The target was a C-type lectin domain-containing protein from the brine shrimp Artemia franciscana. Its binding site consisted mostly of loops, bordered by part of a helix and a strand, and was approached by a helical minibinder of 64 residues. All structures and outcomes described here came from evaluating computer models of the interface, not from measurement.

Target sequence: MKLSCAIMIICSIMLKSIHAKCPKGWSLHGGSCYIFETAAKDYRESRNRCKEVGGDLPVLRSIEEQNFVKEMAKQHDENTWIGLDSTESVRQFDLDFKWIDSTYPYFDYWAEGQPGPTERPKCVQICKHHGWKWTAFPCHSTSCFVCQKPEQ

Starting binder sequence: MTVEELKEVHEDKSLSQEEKQKIFNENPEVVEEFLEELKVTNPDEYMKIRMPGAYEKKLKEEQQ

Predicted complex (target, then binder):
Amino acid sequence: MKLSCAIMIICSIMLKSIHAKCPKGWSLHGGSCYIFETAAKDYRESRNRCKEVGGDLPVLRSIEEQNFVKEMAKQHDENTWIGLDSTESVRQFDLDFKWIDSTYPYFDYWAEGQPGPTERPKCVQICKHHGWKWTAFPCHSTSCFVCQKPEQ
Amino acid sequence: MTVEELKEVHEDKSLSQEEKQKIFNENPEVVEEFLEELKVTNPDEYMKIRMPGAYEKKLKEEQQ
Repeated sequence: MKLSCAIMIICSIMLKSIHAKCPKGWSLHGGSCYIFETAAKDYRESRNRCKEVGGDLPVLRSIEEQNFVKEMAKQHDENTWIGLDSTESVRQFDLDFKWIDSTYPYFDYWAEGQPGPTERPKCVQICKHHGWKWTAFPCHSTSCFVCQKPEQ
Repeated sequence: MTVEELKEVHEDKSLSQEEKQKIFNENPEVVEEFLEELKVTNPDEYMKIRMPGAYEKKLKEEQQ
């Protein structure tokens, strides 16, 4: 009885670990795992940190994903990098914002007047002072951020 | 999917923005081709899609 109970408990724990969709401390949403990083970094350092934990900055493919990450940012009351920038497109004053996987955002979540005209690459935050909407900042600015990776 | 089919999706008012975004996400190479064509053929629509804040500022300046 005692050995049989311990075996069943261990198997149940191991089975739950095998089926865990996200690592401890990460939140599951829509087939992806998300974690909020409170140590503020610039855009490049934020990407590097997310890569160290197996992900990258978030690519937001639906309004539902956008709202989930926005609520994470609101809960921490911090501006939050997302994986959207114009660093690929600046050679000819081409103001071309792409997700970090080189796809284009289709739906508009830009704050009013954003992105504004610019001659330099910009990186995008969910911005507290612009209604938690997309706002373009210099990529060397510092901000909190979210890391996103596929569920396991 | 073809560029013409994607253009029809873009112009289809019966589709929600979320539905359009999903179709665009599923067809990244076609989207790139569509946007590169649009940049040449309709630069204002291109700017409106890619840089709406800059587009709106341009419109306000032209009114003055």

In the starting model, the binder's second and third helices lay along the target loop from Thr103 to Phe107. Its fourth helix reached the target's Asp96, and its fifth met the stretch from Gln114 to Pro117. Each round was built on, and compared with, the best design so far.

## Round 1: Q21W

Q21W was predicted to boost binding. Gln21, in the binder's second helix, had rested on the target's Tyr106 and Phe107 and hydrogen-bonded to their backbone. Tryptophan gave up those bonds but packed against the target's Ile63, Gln66, Phe107 and Trp134, suggesting that this largely hydrophobic patch suited a broad ring. The binder's Glu18 also gained contact with Ile63, and its Glu36 a hydrogen bond to Tyr104. The change was kept.

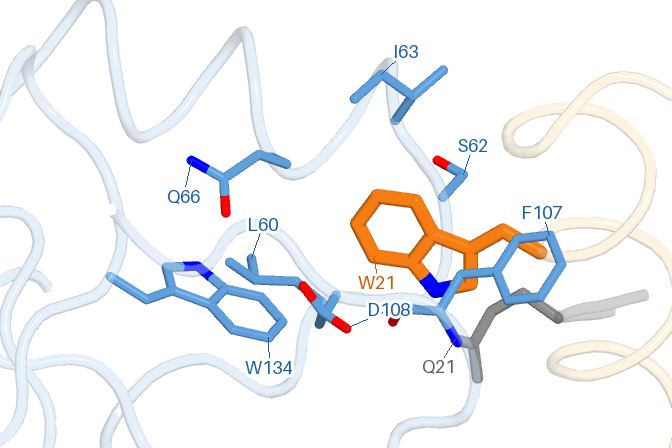
Q21W near the target's Ile63, Gln66, Phe107 and Trp134, with the old side chain in gray, the new one in orange and target residues in blue. In every panel, a dashed line is a polar contact in that particular model; the text follows the consensus of the predictions, so the two can differ.

## Round 2: F24E and R50L

With F24E and R50L, the modelled interface deteriorated. The binder's Phe24 had packed against the target's Tyr106, while Arg50, in the fourth helix, had formed a salt bridge with Asp96 and hydrogen bonds to the backbone of Phe97 and Pro105. Glutamate lacks the ring and leucine the polar groups, but the variant could not be placed reliably, so the cause remained uncertain.

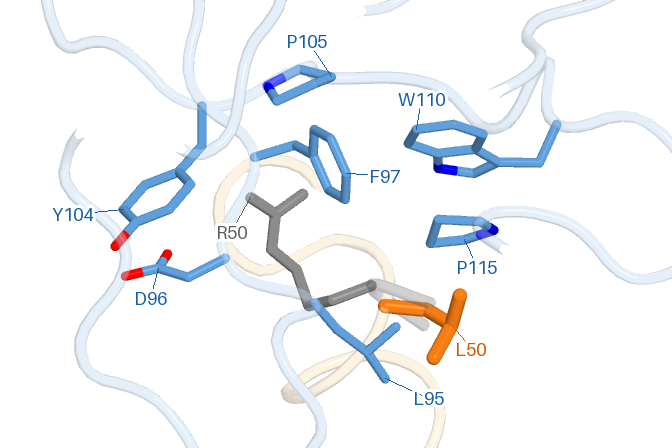
R50L beside the target's Asp96, Phe97, Tyr104 and Pro105.

## Round 3: I49A and G53V

I49A and G53V together were expected to reduce affinity sharply. The binder's Ile49 had touched the target's Tyr106, and Gly53, in the fifth helix, had made a backbone hydrogen bond with Gln114. Alanine may have left a gap, or valine may have crowded the close backbone approach. No dependable binding mode emerged to test either idea.

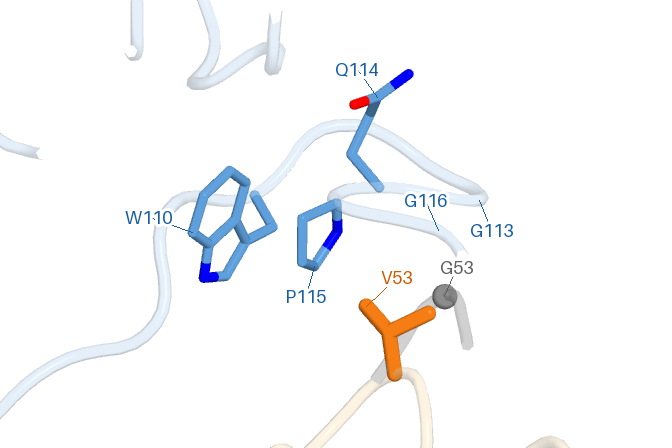
G53V next to the target's Trp110, Gln114 and Pro115.

## Round 4: E18L and Y46G

The pair E18L and Y46G came out far behind in the prediction, with its position on the target unresolved. The binder's Glu18 had leaned on the target's Ile63, and Tyr46 had both packed against and hydrogen-bonded to Asp96. Glycine can do neither and tends to destabilize helices, although its effect could not be separated from that of the leucine.

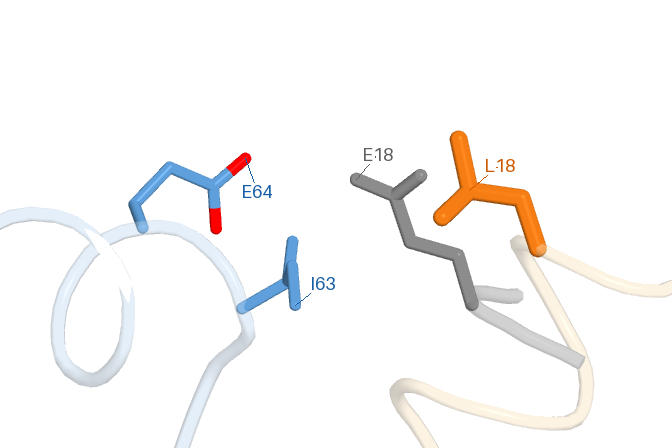
E18L near the target's Ile63 and Glu64, with the variant overlaid on the earlier design's pose.

## Round 5: F34V, E36D, P52Y and K57A

F34V, E36D, P52Y and K57A brought a large predicted loss. The binder's Phe34 had had no stable target partner, but Glu36 had hydrogen-bonded to the target's Tyr104, Pro52 had sat against Trp110 and Pro115, and Lys57 had lain on Pro117. With several contacts disturbed and no trustworthy model of the complex, no single change could be blamed.

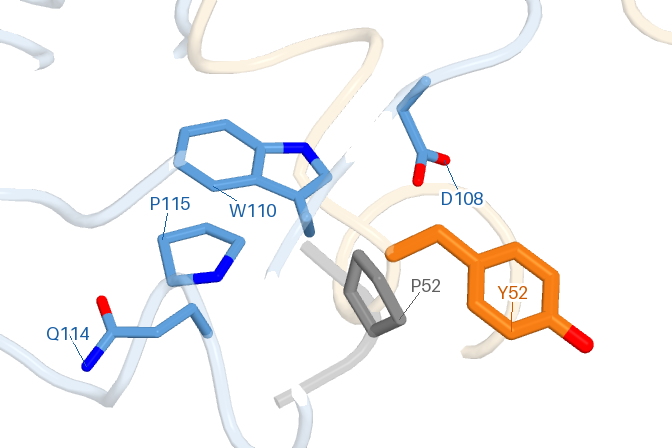
P52Y by the target's Trp110 and Pro115, superimposed on the earlier design's pose.

## Round 6: V31Y and E56D

V31Y and E56D were predicted to diminish binding. The binder's Val31 had only grazed the target's Tyr104, as Glu56 had Gly113. These marginal contacts did not explain the result, and the variant's placement was uncertain.

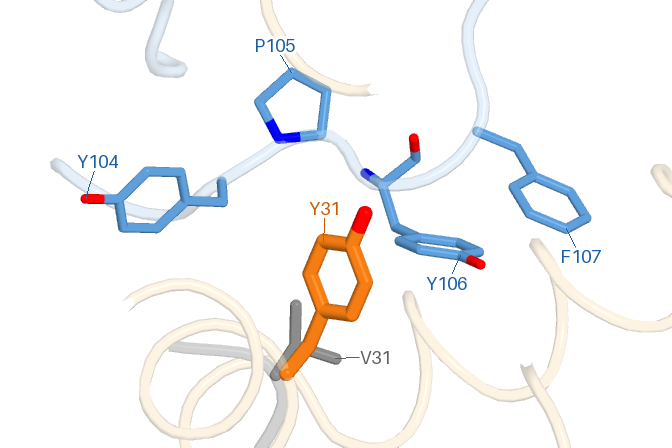
V31Y near the target's Tyr104 to Phe107, shown on the earlier design's pose.

## Round 7: F24W, K39R, R50M and M51L

F24W, K39R, R50M and M51L were expected to enhance affinity substantially. Where the binder's Phe24 had met only the target's Tyr106, tryptophan covered Pro105, Tyr106 and Phe107 and hydrogen-bonded to the backbone of Tyr104 and Pro105. Arg39, in the third helix, kept the lysine's salt bridge to Asp96 and added a hydrogen bond to Tyr104, despite approaching the target's positively charged Arg91.

Met50 surrendered the arginine's polar bonds and packed against the target's Tyr104 and Pro105. In the adjoining binder loop, Leu51 retained the methionine's contact with Pro115 and exchanged Leu95 for Asp94 and Phe97. Elsewhere, the binder's Gln17 gained a hydrogen bond to Tyr106 as His10 lost contact with it. Fuller nonpolar coverage with Asp96 still paired plausibly explained the gain, but the credit belonged to the set, and all four changes were carried forward.

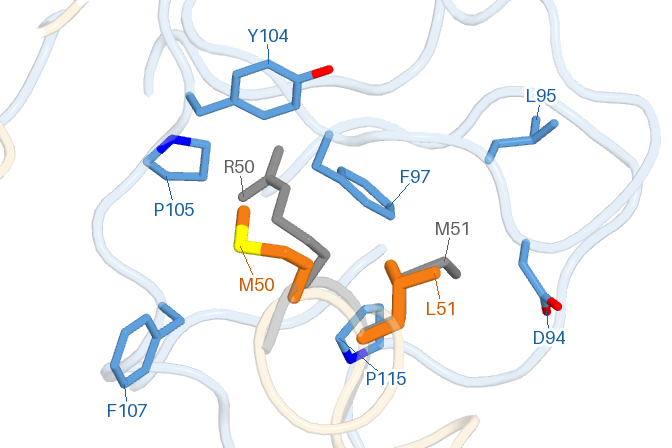
R50M and M51L among the target's Phe97, Tyr104, Pro105 and Pro115.

## Round 8: Q17N and L35Q

The modelled interface deteriorated markedly with Q17N and L35Q, and no reliable pose was found. The binder's Gln17 had hydrogen-bonded to the target's Tyr106 and Asp108, and Leu35, in the third helix, had packed against Tyr104. Asparagine may have been too short to reach, and glutamine too polar for the aromatic ring.

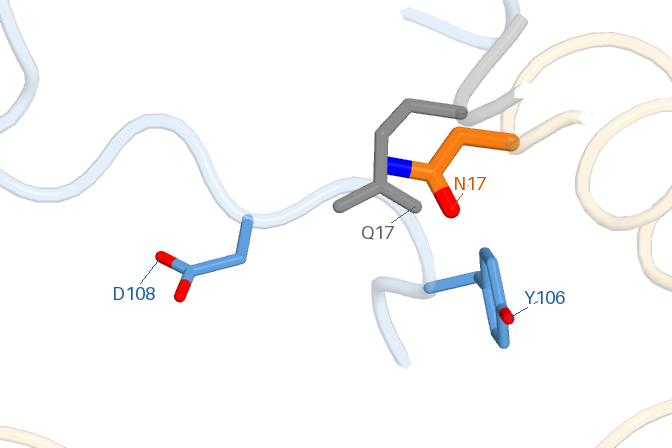
Q17N beside the target's Tyr106 and Asp108.

## Round 9: R39H and A54V

Combining R39H with A54V gave a large predicted loss. The binder's His39 hydrogen-bonded to the target's Arg91 but lost the arginine's bonds to Asp96 and Tyr104. Val54 preserved the alanine's backbone bond to Pro115 and contact with Pro117, and also touched Gly116. The missing salt bridge was therefore the likelier cause, though it was not tested alone.

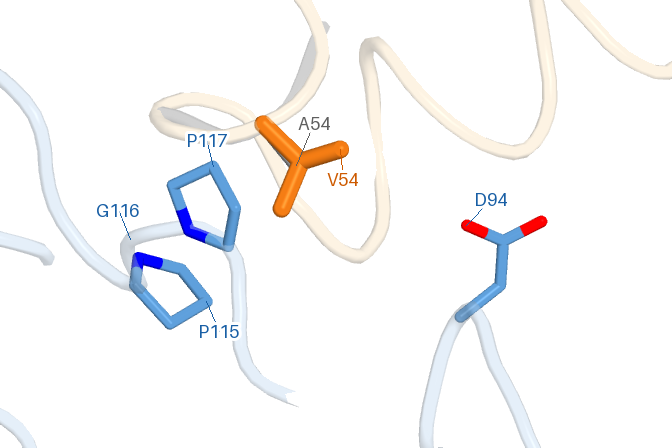
A54V against the target's Pro115, Gly116 and Pro117.

## Round 10: L35F

L35F came out behind in the prediction. Phenylalanine packed against the target's Tyr104 as leucine had, but the binder's Arg39 lost its hydrogen bond to that residue, and its Glu18 and Pro28 lost contact with Glu64 and Thr103, respectively. The bulkier ring may have disturbed the fit around it.

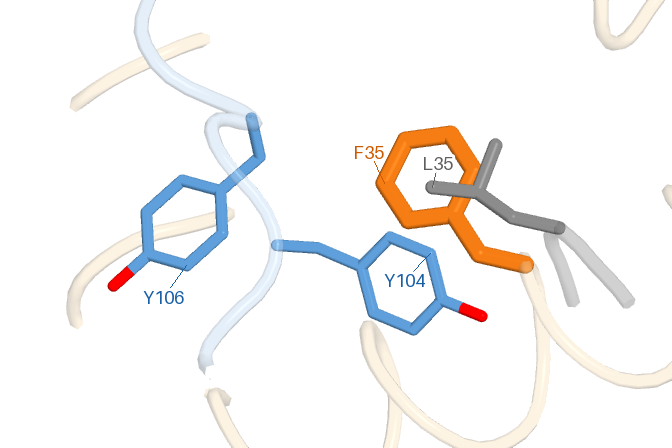
L35F near the target's Tyr104 and Tyr106.

## Round 11: E18D, N25D, E32L and E36I

E18D, N25D, E32L and E36I were expected to reduce affinity, and the binder adopted a different pose. Its residue 18 left the target's Ile63 and Glu64, while residue 25 traded a hydrogen bond to the Arg61 backbone for a salt bridge with Arg120, close to the like-charged Asp94. Residues 32 and 36 left Tyr104, the former for Gly116 and Pro117 and the latter for Gly113. The new contacts apparently did not compensate for the old.

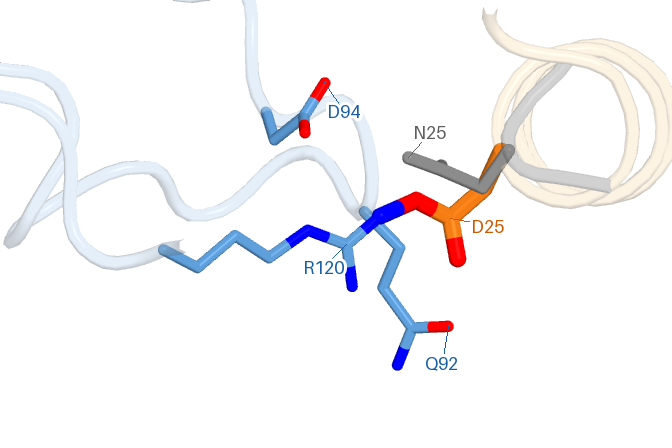
N25D near the target's Asp94 and Arg120, with the old binder laid onto the new pose.

## Round 12: K20R and E32F

With K20R and E32F, the modelled interface improved. The binder's Lys20, in the second helix, had simply rested on the target's Tyr106. Arginine kept that contact and added a hydrogen bond to it and a salt bridge with Asp108, as its guanidinium group is well suited to do. Phe32 only brushed Tyr104, against which the glutamate had packed, and the binder's Gln17 and Glu36 lost their hydrogen bonds to Tyr106 and Tyr104. The contacts pointed to the arginine without isolating it, and both changes were retained.

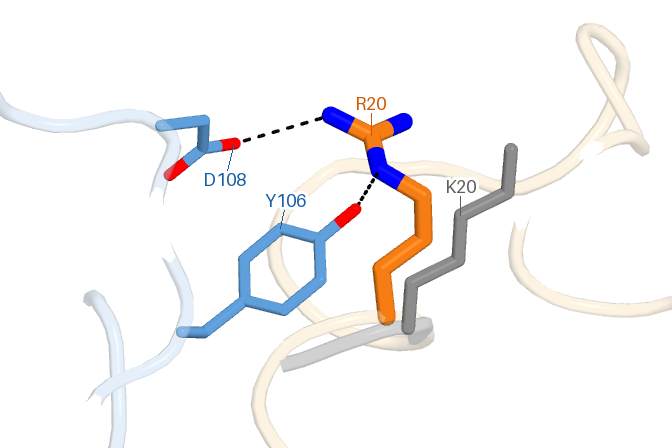
K20R alongside the target's Tyr106 and Asp108.

## Round 13: L35M

L35M was predicted to diminish binding greatly. Methionine still touched the target's Tyr104, but the binder shifted. Its Trp21 gained a hydrogen bond to the Arg61 backbone, and its Val31 and Glu36 engaged Tyr104, so the contacts did not account for the loss. Since glutamine and phenylalanine had also appeared in poorer designs, leucine's compact, branched shape may have mattered here.

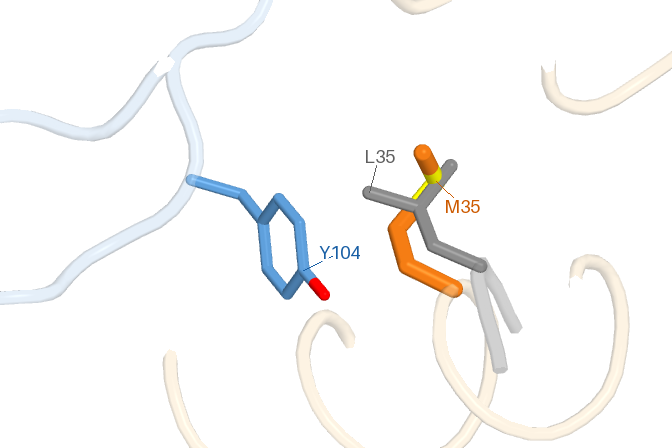
L35M next to the target's Tyr104.

## Round 14: W24F, R39G, M50L and L51N

The variant carrying W24F, R39G, M50L and L51N fell far behind in the prediction and lacked a credible pose. Phenylalanine could not make the backbone hydrogen bonds of the binder's Trp24, nor glycine the bonds of Arg39 to the target's Asp96 and Tyr104. Met50, by then against Phe107, and Leu51, against Phe97 and Pro115, were replaced too, leaving several possible causes.

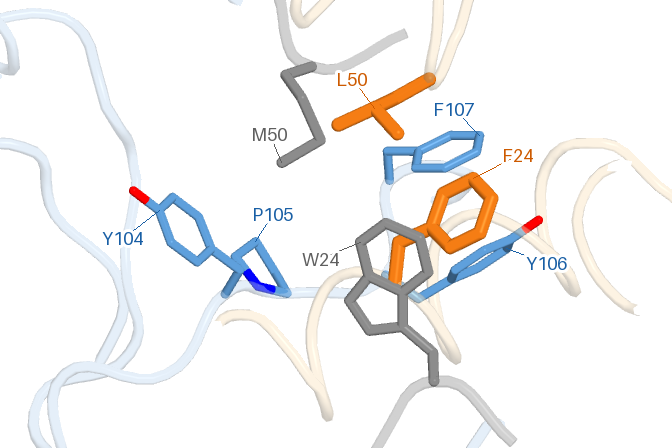
W24F and M50L near the target's Tyr104 to Phe107, overlaid on the earlier design's pose.

## Round 15: P28L

P28L alone produced a large predicted loss, with no well-defined binding mode. The binder's Pro28 had scarcely reached the target's Thr103, so direct contact offered little explanation. Proline may instead have helped set the geometry of the third helix.

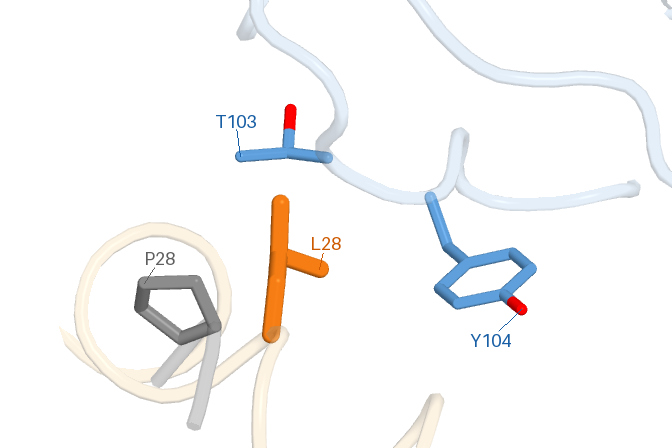
P28L by the target's Thr103 and Tyr104, placed on the earlier design's pose.

## Round 16: L51N

On its own, L51N was expected to reduce affinity considerably. The binder's Leu51 had packed against the target's Phe97 and Pro115. In a shifted pose, asparagine kept Pro115 and hydrogen-bonded to the Gly116 backbone but lost Phe97. A polar bond seemed a poor substitute for hydrophobic packing here.

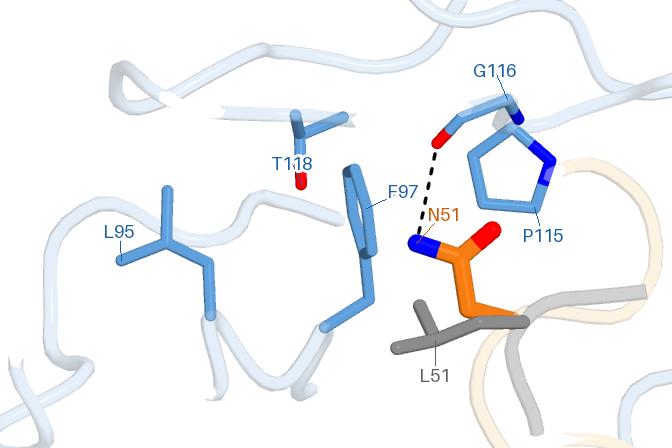
L51N among the target's Phe97, Pro115 and Gly116.

## Round 17: I49Y

I49Y caused the modelled interface to deteriorate severely. The binder's Ile49, in the fourth helix, had packed against the target's Phe107. Tyrosine may have been too large for that space, although the variant's position was too uncertain to confirm this.

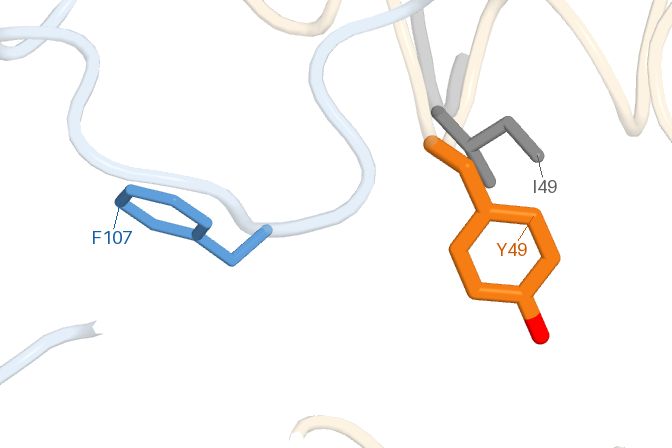
I49Y beside the target's Phe107.

## Round 18: R39Y, Y46H, M50K and E56K

R39Y, Y46H, M50K and E56K came out far behind in the prediction, without a convincing pose. The binder's Arg39 and Tyr46 had both bonded to the target's Asp96, Met50 had lain against Phe107, and Glu56 had skimmed Gly113. Removing the salt bridge and putting a charge beside an aromatic ring were both plausible costs.

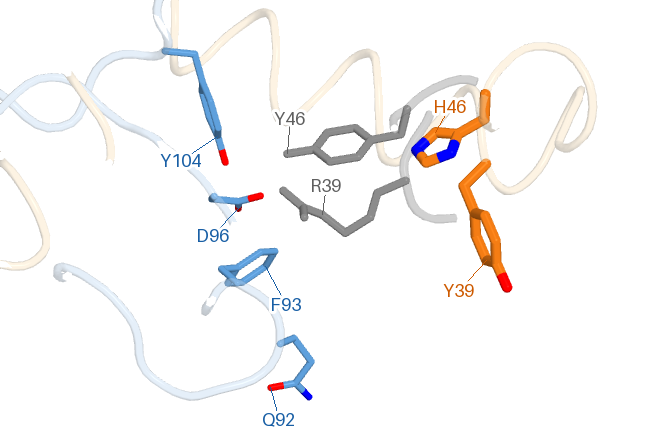
R39Y and Y46H near the target's Asp96 and Tyr104, superimposed on the earlier design's pose.

## The resulting design

The best design overall came from round 12 and carried K20R, Q21W, F24W, E32F, K39R, R50M and M51L. Its interface was modelled with confidence, and it was predicted to bind far better than the starting design.

Final binder sequence: MTVEELKEVHEDKSLSQEERWKIWNENPEVVFEFLEELRVTNPDEYMKIMLPGAYEKKLKEEQQ

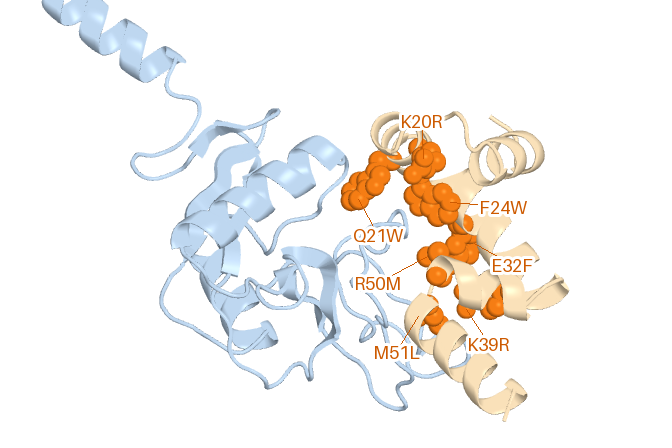
The final complex, with the target in pale blue, the binder in pale orange and side chains that differ from the start as orange spheres.

The predictions favored tryptophan at binder position 21, against the target's Ile63, Gln66 and Trp134, and at 24, across Pro105 to Phe107. They also favored arginines at 20 and 39, paired with the target's Asp108 and Asp96. Of these, only Trp21 was tested alone. Aliphatic side chains completed the core: Leu35 on the target's Tyr104, Ile49 and Met50 on Phe107, and Leu51 on Phe97 and Pro115. The binder's Tyr46 bonded to Asp96, while its Gly53 and Ala54 held the backbone of Gln114 and Pro115.

The predictions argued most directly against phenylalanine or methionine at binder position 35, tyrosine at 49, asparagine at 51 and leucine in place of Pro28. Every variant that removed the positive charge at 39 also fared worse. Overall, the models favored broad aromatic rings and closely fitted aliphatic side chains on the target's hydrophobic patches, flanked by arginines reaching its aspartates.